The target is a DUF721 domain-containing protein from Clostridia.

Target sequence: MSIKKTNESVDSIDIMRISQELILKNRTVYKHLAADIPVQQILDEIIPGLIKLYKDHVVQIVQFKSDLAYINLAVLFDDSYTLTMHQSKIGKSRKLMRAINEKYGPATLTIINYRYDDVQDPEKNSTHLYKARSGKAIWTRKETEENNHE

Starting minibinder: SFEEIKEELEEALEERMEKFEEKLEKALEDGASKEDLEDMIDKEAEKMENMIMSYYEKQQKESGGGISSDLIEFFKDILNDAQLFFNRLENKIQ

Backbone model:
Amino acid sequence: MSIKKTNESVDSIDIMRISQELILKNRTVYKHLAADIPVQQILDEIIPGLIKLYKDHVVQIVQFKSDLAYINLAVLFDDSYTLTMHQSKIGKSRKLMRAINEKYGPATLTIINYRYDDVQDPEKNSTHLYKARSGKAIWTRKETEENNHE
Amino acid sequence: SFEEIKEELEEALEERMEKFEEKLEKALEDGASKEDLEDMIDKEAEKMENMIMSYYEKQQKESGGGISSDLIEFFKDILNDAQLFFNRLENKIQ
């Protein structure tokens, strides 16, 4: 049980994490041998799917370290990505993740969505924003190519 | 007020997540198929997302349509936190 406020509950759901932590306290640690997980192959499969789903709203995709999965991706959006779009697409993102985890094993991939500017803003502090901020960009939108196609 | 809507949402989410996690765990212990468990998760995720959006709509009406970008991002973050909850459950039922 978390006695103190956790960063995972960005200002609004710290208490909610208590029940999630209790049930997952006996969590199965899915230990993948790094040499056995084809990380680049998985990235080559999932990045095009994410870009197809989110199109030109995505500024960057970042890989970060977390105990959520072996591969953790944060998809970072510009301000053209609305709340209604997020609601309509978040279930499809979950199903993309599910397909990877069914193919390569449980806890292989987690995908999280954040606003690009929030990740850049040091005054914004949530648990996964902090981790995404220190992550490695694995895909970045090329504005010149997008302008030429629009 | 927004603080009242925020507190109501936090309480509703906590209660709903706890109850669903217990329901899913029992179904898993009772031998429900992976497809049944995935259907349970998909159905609950949609309901929870709709509940979150209903609080956003309530706040939007109470504010007279003047919703700050910070408030919009708050609701996006709540949807993200719900997704993290379901991601963890997905890993348990694999």
């Amino acid at each position: 049980m978390s006695i103190k406020k956790t960063n995972e509950s960005v200002d609004s759901i710290d208490i909610m994490r208590i029940s999630q932590e209790l049930i997952l306290k006996n969590r199965t640690v899915y230990k993948h041998l790094a040499a056995d997980i084809p990380v680049q192959q998985i990235l080559d499969e999932i990045i095009p799917g994410l870009i197809k789903l989110y199109k030109d709203h995505v500024v960057q995709i970042v890989q970060f370290k977390s105990d959520l999965a072996y591969i953790n991706l944060a998809v970072l959006f510009d301000d053209s990505y609305t709340l209604t779009m997020h609601q309509s697409k978040i279930g499809k993102s979950r199903k993309l993740m599910r397909a990877i985890n069914e193919k390569y094993g449980p806890a292989t991939l987690t995908i999280i969505n954040y606003r690009y500017d929030d990740v850049q803003d040091p005054e914004k502090n949530s648990t996964h924003l902090y981790k995404a901020r220190s992550g490695k960009a694995i895909w970045t939108r090329k504005e010149t190519e997008e302008n030429n196609h629009e | 007020s927004f603080e009242e809507i925020k507190e109501e949402l936090e309480e509703a989410l906590e209660e709903r997540m706890e109850k669903f996690e217990e329901k899913l765990e029992k179904a898993l212990e009772d031998g429900a198929s992976k497809e049944d468990l995935e259907d349970m998760i998909d159905k609950e995720a949609e309901k929870m997302e709709n509940m979150i959006m209903s609080y956003y709509e309530k706040q939007q009406k109470e504010s007279g349509g003047g919703i700050s970008s910070d408030l919009i991002e708050f609701f996006k973050d709540i949807l993200n936190d719900a997704q993290l909850f379901f991601n963890r459950l997905e890993n348990k039922i694999q």

All structures and changes in binding described here are computed predictions, and none has been confirmed by measurement.

## Variant 1

The starting binder with Glu18Asp + Glu21Tyr + Glu38Arg + Ala45Leu is predicted to bind far worse. Binder Glu38 lies against target Arg98, close to the negative Glu102. Arginine gains a salt bridge to Glu102 but puts a positive charge beside Arg98, plausibly trading one repulsion for another. The binder shifts, its Leu45 rests on target Arg94, and its Glu49 loses a salt bridge to that arginine. The starting sequence remains the working design.

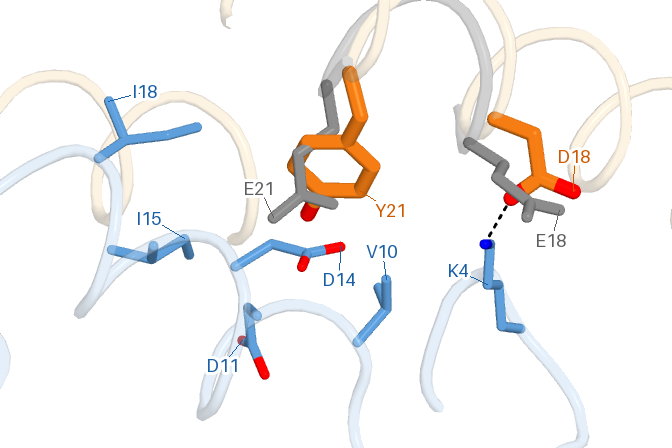
Glu21Tyr and Glu18Asp near target Asp14, Ile15 and Ile18, with the old binder overlaid on the new pose (old side chains gray, new orange, target blue). These views use one predicted model apiece and draw its polar contacts as dashes; some don't hold up in repeat predictions, and the text doesn't count them.

## Variant 2

Asp42Tyr + Lys76Ser + Arg88Tyr scores far below the working design. Binder Asp42 forms salt bridges with target Arg94 and Arg98, whereas neutral tyrosine touches and hydrogen-bonds to Arg98 alone. Shortening binder Lys76 also gives up most of its contact with target Tyr81, Thr82, Leu83 and His86. Either loss could matter.

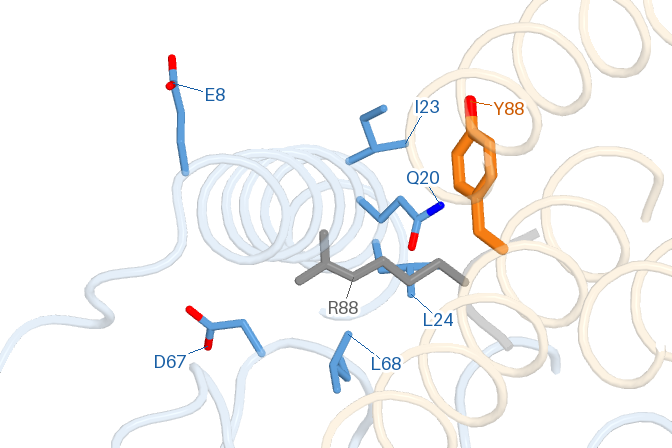
Arg88Tyr, shown with target Gln20, Ile23 and Leu24.

## Variant 3

Lys34His + Asp42Trp is computed to be highly unfavorable. The original binder residues both form salt bridges, Lys34 with target Glu102 and Asp42 with the arginine pair. Losing these charges is a likely cost, but the variant cannot be placed reliably on the target, so its contacts are unknown.

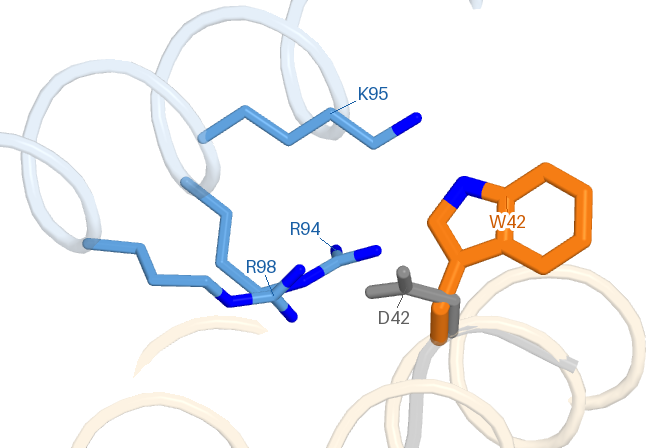
Asp42Trp overlaid on the earlier pose, with target Arg94, Lys95 and Arg98.

## Variant 4

With Glu10Tyr + Leu84Tyr, predicted binding is essentially unchanged. Binder position 10 has no lasting target contact in either form. At binder position 84, leucine rests on target Ile112, while tyrosine reaches Leu68 and His128 instead. The site appears to accept a ring without clear benefit, and neither replacement is kept.

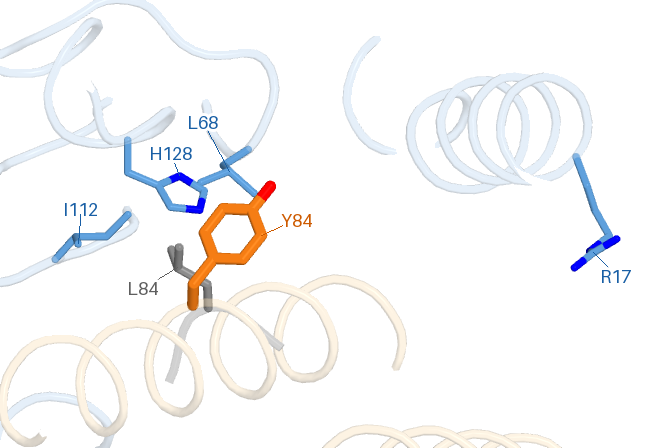
Leu84Tyr among target Leu68, Ile112 and His128.

## Variant 5

Glu10Arg + Met17Val + Glu73Ala + Phe74Gln is predicted to weaken binding greatly, and no dependable complex emerges. Of the original binder residues, only Glu73 consistently touches the target, at Arg115. Replacing hydrophobic Met17 and Phe74 might disturb the binder's own fold, but the contacts do not explain the result.

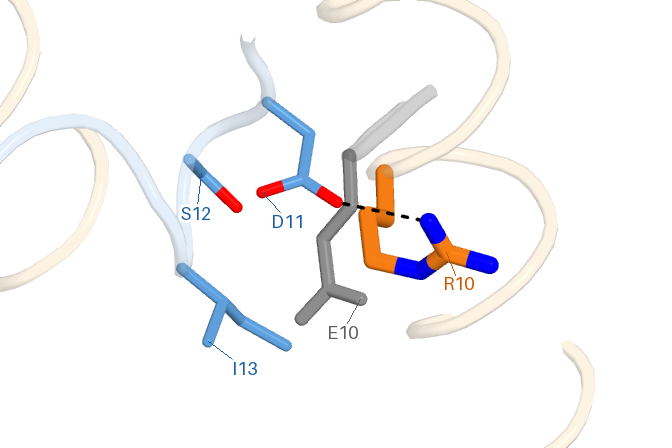
Glu10Arg with target Asp11, Ser12 and Ile13.

## Variant 6

Asp42Tyr + Ile78Ser + Gln94His scores far below the working design, and its placement is uncertain. The binder again loses the charge of Asp42, along with Gln94, which lies against target Pro106. Binder Ile78 has no stable target contact, so any effect of serine there may be indirect.

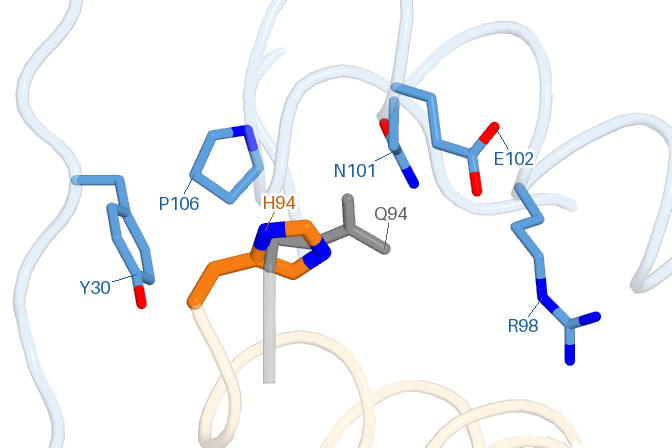
Gln94His overlaid on the earlier pose, near target Asn101, Glu102 and Pro106.

## Variant 7

A binder carrying Asp42Asn + Asn50Gln + Phe75Met is predicted to bind much worse. In the working design, Asn50 hydrogen-bonds to target Gln87 and Phe75 leans on target Leu83. Asparagine keeps the size of Asp42 without its charge, hinting that shape alone does not satisfy the target's arginines. With several changes and no reliable pose, that remains an inference.

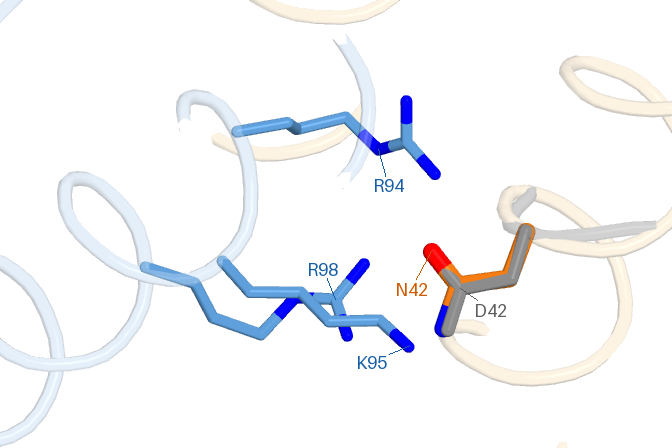
Asp42Asn overlaid on the earlier pose, beside target Arg94, Lys95 and Arg98.

## Variant 8

Leu13Phe + Lys34His + Asp42Glu + Met53Glu is computed to be very unfavorable and yields no trustworthy pose. Binder Met53 normally nestles against target Leu83 and Gln87, a partly greasy spot that probably suits a carboxylate poorly. Glutamate preserves the charge at binder position 42 but lengthens its reach, and the binder also loses the lysine that pairs with target Glu102.

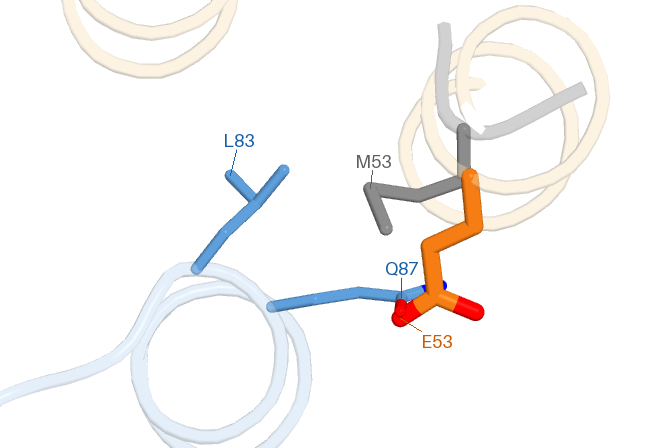
Met53Glu overlaid on the earlier pose, with target Leu83 and Gln87.

## Variant 9

Glu10Ser + Glu73Val + Lys76Pro + Leu79Val scores about level with the working design and is not kept. Binder Val73 still touches target Arg115, without putting an acid near Asp118. Binder Pro76 gives up the lysine's contacts around target Tyr81 and Leu83, while Val79 keeps target His86 but loses Gln87. Reduced repulsion and new packing in the shifted pose may offset those losses.

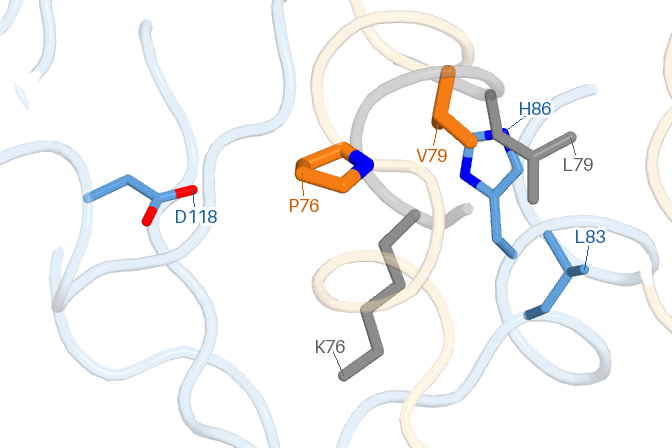
Lys76Pro and Leu79Val near target Leu83, His86 and Asp118, with the old binder overlaid on the new pose.

## Variant 10

Glu21Asp + Glu90Asp is predicted to strengthen binding and becomes the working design. Each replacement shortens an acid by one carbon. Binder Asp21 gains a salt bridge to target Lys25, where glutamate had no lasting contact, and Asp90 retains the bridges to target Arg94 and Arg98.

As the binder shifts, its Met17 meets target Leu22, its Asp81 meets Ile23, and its Glu38 forms a salt bridge with Arg98. These additions may explain the gain, though neither replacement can take sole credit.

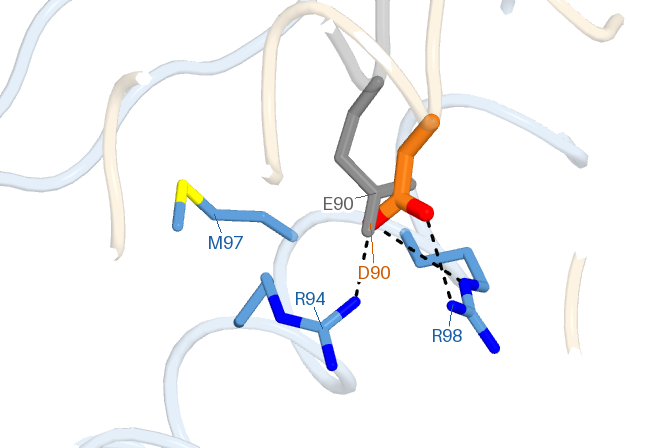
Glu90Asp with target Arg94, Met97 and Arg98.

## Variant 11

Asn80Tyr + Phe85Leu scores far below the new working design. Binder Asn80 hydrogen-bonds to target His86 and the backbone of Asn113. Tyrosine presses against both, and against Tyr114, but makes neither bond, suggesting that bulk is a poor substitute. Binder position 85 also moves from target Ile23 to Ser19.

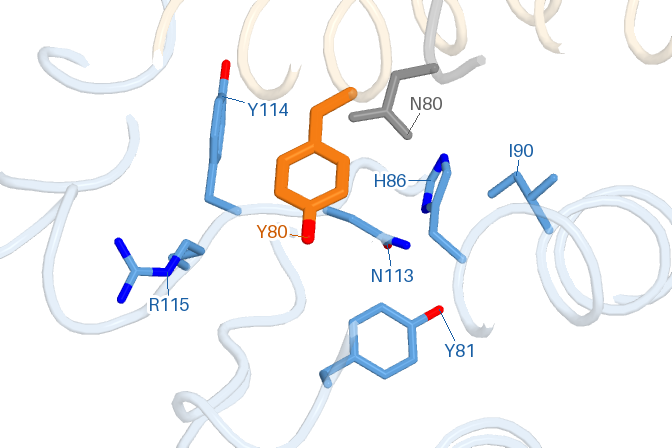
Asn80Tyr among target His86, Asn113 and Tyr114.

## Variant 12

Glu10Trp + Asn80His is predicted to weaken binding sharply. Binder Trp10 only grazes target Ser12. Binder His80 contacts target Ile112 and His128 and hydrogen-bonds to Tyr114, but both of the asparagine's bonds disappear. Together with the tyrosine result, this suggests that the site prefers a small amide to a ring.

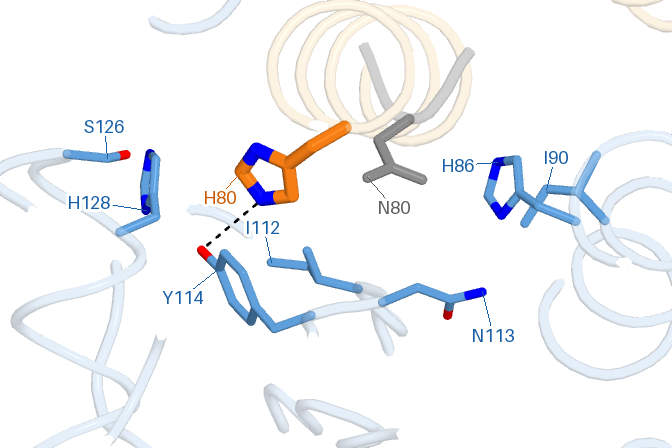
Asn80His with target His86, Ile112, Asn113, Tyr114 and His128.

## Variant 13

Met17Val + Met53Phe + Asn87Ile is computed to be strongly unfavorable. Binder Val17 no longer reaches target Leu22, and Phe53 keeps target Leu83 but exchanges Gln87 for Thr84. Binder Asn87 touches target Met97 and hydrogen-bonds to Thr110, whereas the nonpolar isoleucine merely rests on Thr110. Each replacement loses a contact, so all may contribute.

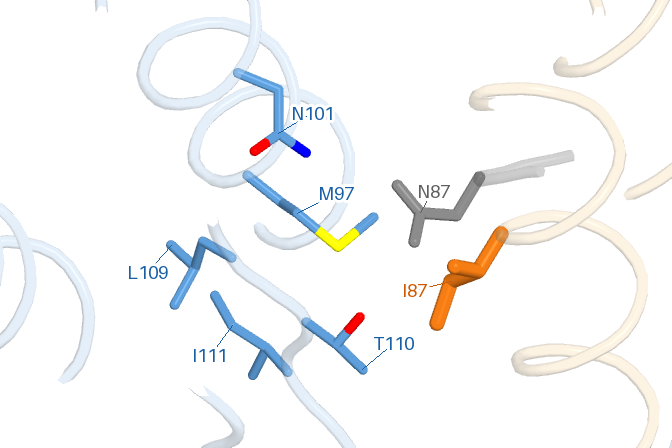
Asn87Ile beside target Met97, Asn101 and Thr110.

## Variant 14

With Asp21Arg + Leu71Val + Glu73Leu, the binder is predicted to bind better, and all three replacements enter the working design. Binder Glu73 sits against target Arg115, near the like-charged Asp118. Leucine removes that charge and tucks against target Tyr114, Asp118, Lys124 and Ser126. Nearby, binder Ser69 and Asp77 gain hydrogen bonds to target Lys124 and Tyr114, respectively.

Binder Arg21 and Val71 make no persistent target contact, so Leu73 is the likeliest contributor, although it is not tested alone. The salt bridge to target Lys25 is lost and appears dispensable.

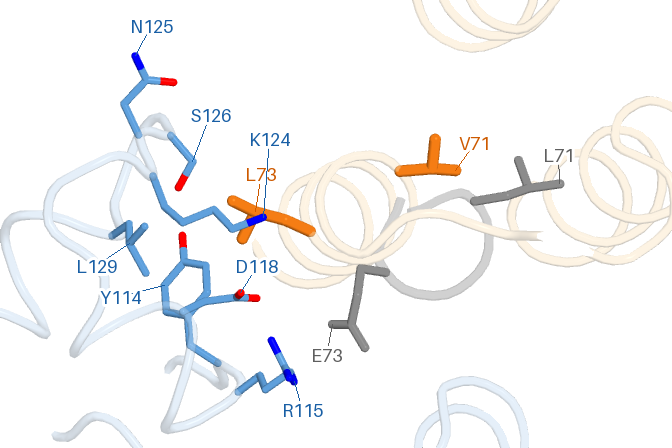
Glu73Leu and Leu71Val with target Tyr114, Arg115, Asp118, Lys124 and Ser126.

## Variant 15

Asp42Glu + Gln83Glu + Leu84His + Asn91Leu scores far below the working design, with no reliable placement. Before the change, binder Gln83 hydrogen-bonds to target Ser93 and Asn113, Leu84 fits against target Leu68, Ile112 and His128, and Asn91 bonds to the backbone of target Ala107. The replacements remove hydrogen-bond donors, make a hydrophobic contact polar and lengthen Asp42, any of which could be costly.

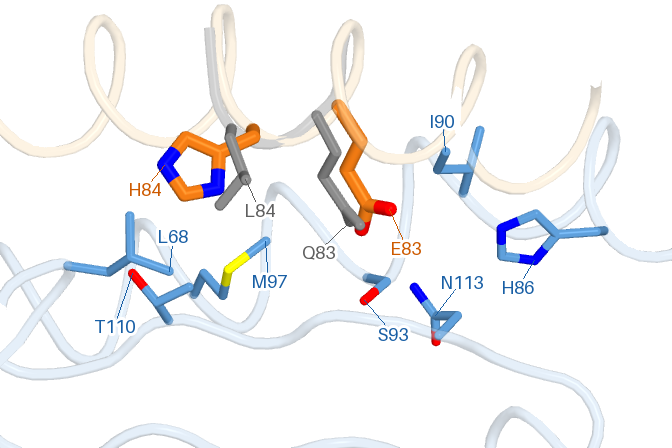
Gln83Glu and Leu84His overlaid on the earlier pose, with target Leu68, Ile90, Ser93 and Asn113.

## Variant 16

Asp42Tyr + Ala45Tyr + Asn87His + Gln94Met is predicted to bind far worse. Two bulky rings replace small binder residues facing target Arg94. The binder also loses Asn87, which hydrogen-bonds to target Asn101 and Thr110, and Gln94, which bonds to the Asn101 backbone. Crowding and lost polar contacts are plausible causes, but the modelled complex is too uncertain to tell.

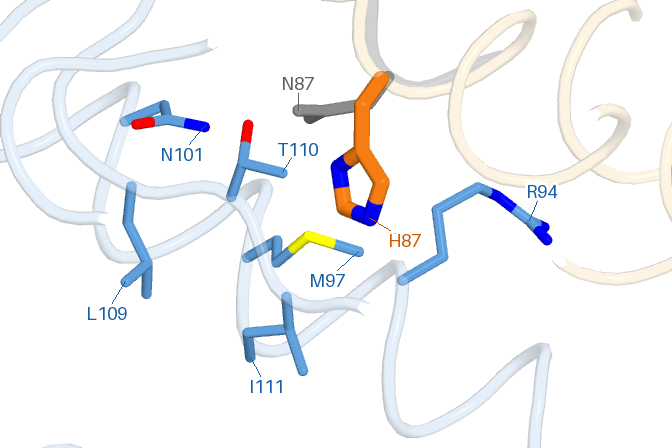
Asn87His overlaid on the earlier pose, near target Met97, Asn101 and Thr110.

## Variant 17

Asn50Met + Asp77Met + Leu84Phe + Gln94Asn is computed to be highly unfavorable and has no dependable pose. Methionine is poorly equipped to reproduce the hydrogen bonds from binder Asn50 to target Gln87, or from binder Asp77 to target Tyr114 and Ser126. Since an earlier design tolerates tyrosine at binder position 84, these losses seem likelier causes than the new ring.

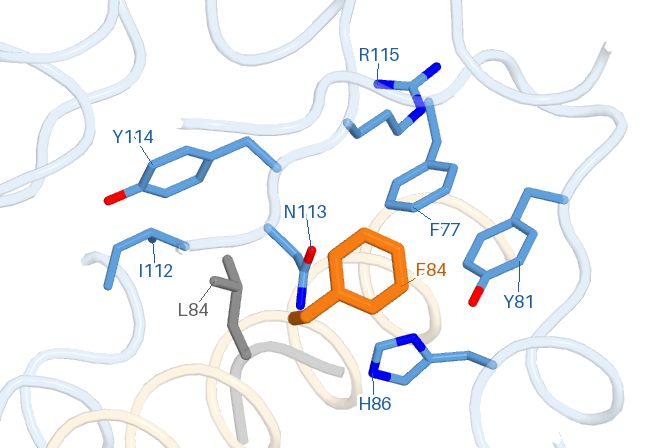
Leu84Phe with target Phe77, His86, Ile112 and Tyr114.

## Variant 18

Glu38Tyr + Lys76Phe + Leu79Phe + Phe86Leu scores above the working design and replaces it. Binder Lys76 touches target Leu83, Asn113 and Tyr114, while phenylalanine settles among target Phe77, Tyr81, Leu83, His86 and Arg115, largely aromatic surroundings that should suit a ring. Binder Phe79 sits against target Leu83, His86 and Gln87, where leucine made only glancing contact.

Binder Tyr38 stays on target Arg98 and turns the like-charge encounter with Glu102 into a hydrogen bond. Binder Leu86 makes fuller contact with target Arg94. Any of the four may contribute to the gain.

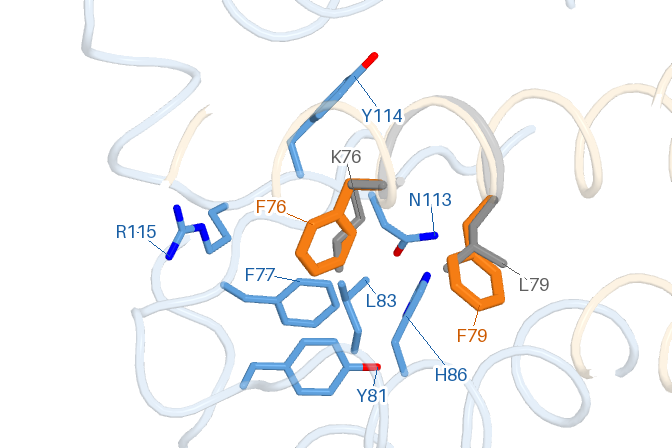
Lys76Phe and Leu79Phe among target Phe77, Tyr81, Leu83, His86 and Arg115.

## The resulting design

Variant 18 is the best design overall and is predicted to bind far better than the start. It carries Glu21Arg + Glu38Tyr + Leu71Val + Glu73Leu + Lys76Phe + Leu79Phe + Phe86Leu + Glu90Asp, and its interface is modelled with confidence.

Final sequence: SFEEIKEELEEALEERMEKFREKLEKALEDGASKEDLYDMIDKEAEKMENMIMSYYEKQQKESGGGISSDVILFFFDIFNDAQLFLNRLDNKIQ

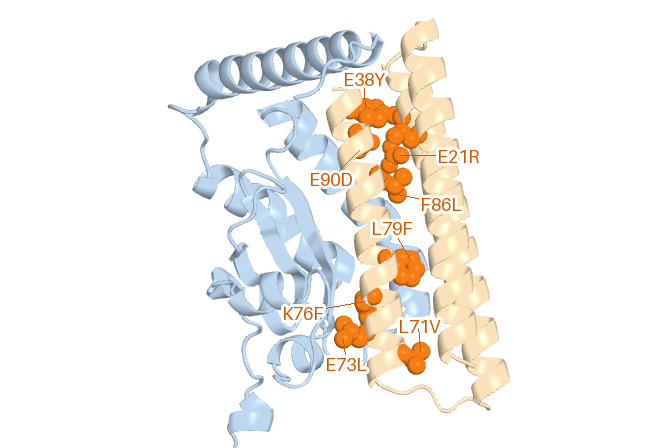
The whole final complex, with the target pale blue, the binder pale orange and side chains that differ from the start as orange spheres.

## What this target wants

The predictions favor an interface carried by the binder's second and third helices, though each position's role is inferred from grouped replacements. The target patch around Leu83 and His86 suits hydrophobic and aromatic binder residues: Met53, Tyr56, Phe75, Phe76 and Phe79. Binder Leu73 and Leu84 extend the packing toward target Tyr114 and Ile112.

Target Arg94 and Arg98 favor short acids, with binder Asp42 bridging both and Asp90 pairing with Arg98. Target Glu102 suits binder Lys34 and a neutral hydrogen-bond donor such as Tyr38. Small polar side chains at binder positions 50, 77, 80, 87 and 91 supply further hydrogen bonds.

The predictions argue against swapping those polar residues for rings or greasy side chains, and against placing acids beside target Leu83, Glu102 or Asp118. They also favor leaving binder Asp42 alone: it is never changed in isolation, but every variant that replaces it, even with glutamate, is predicted to bind far worse.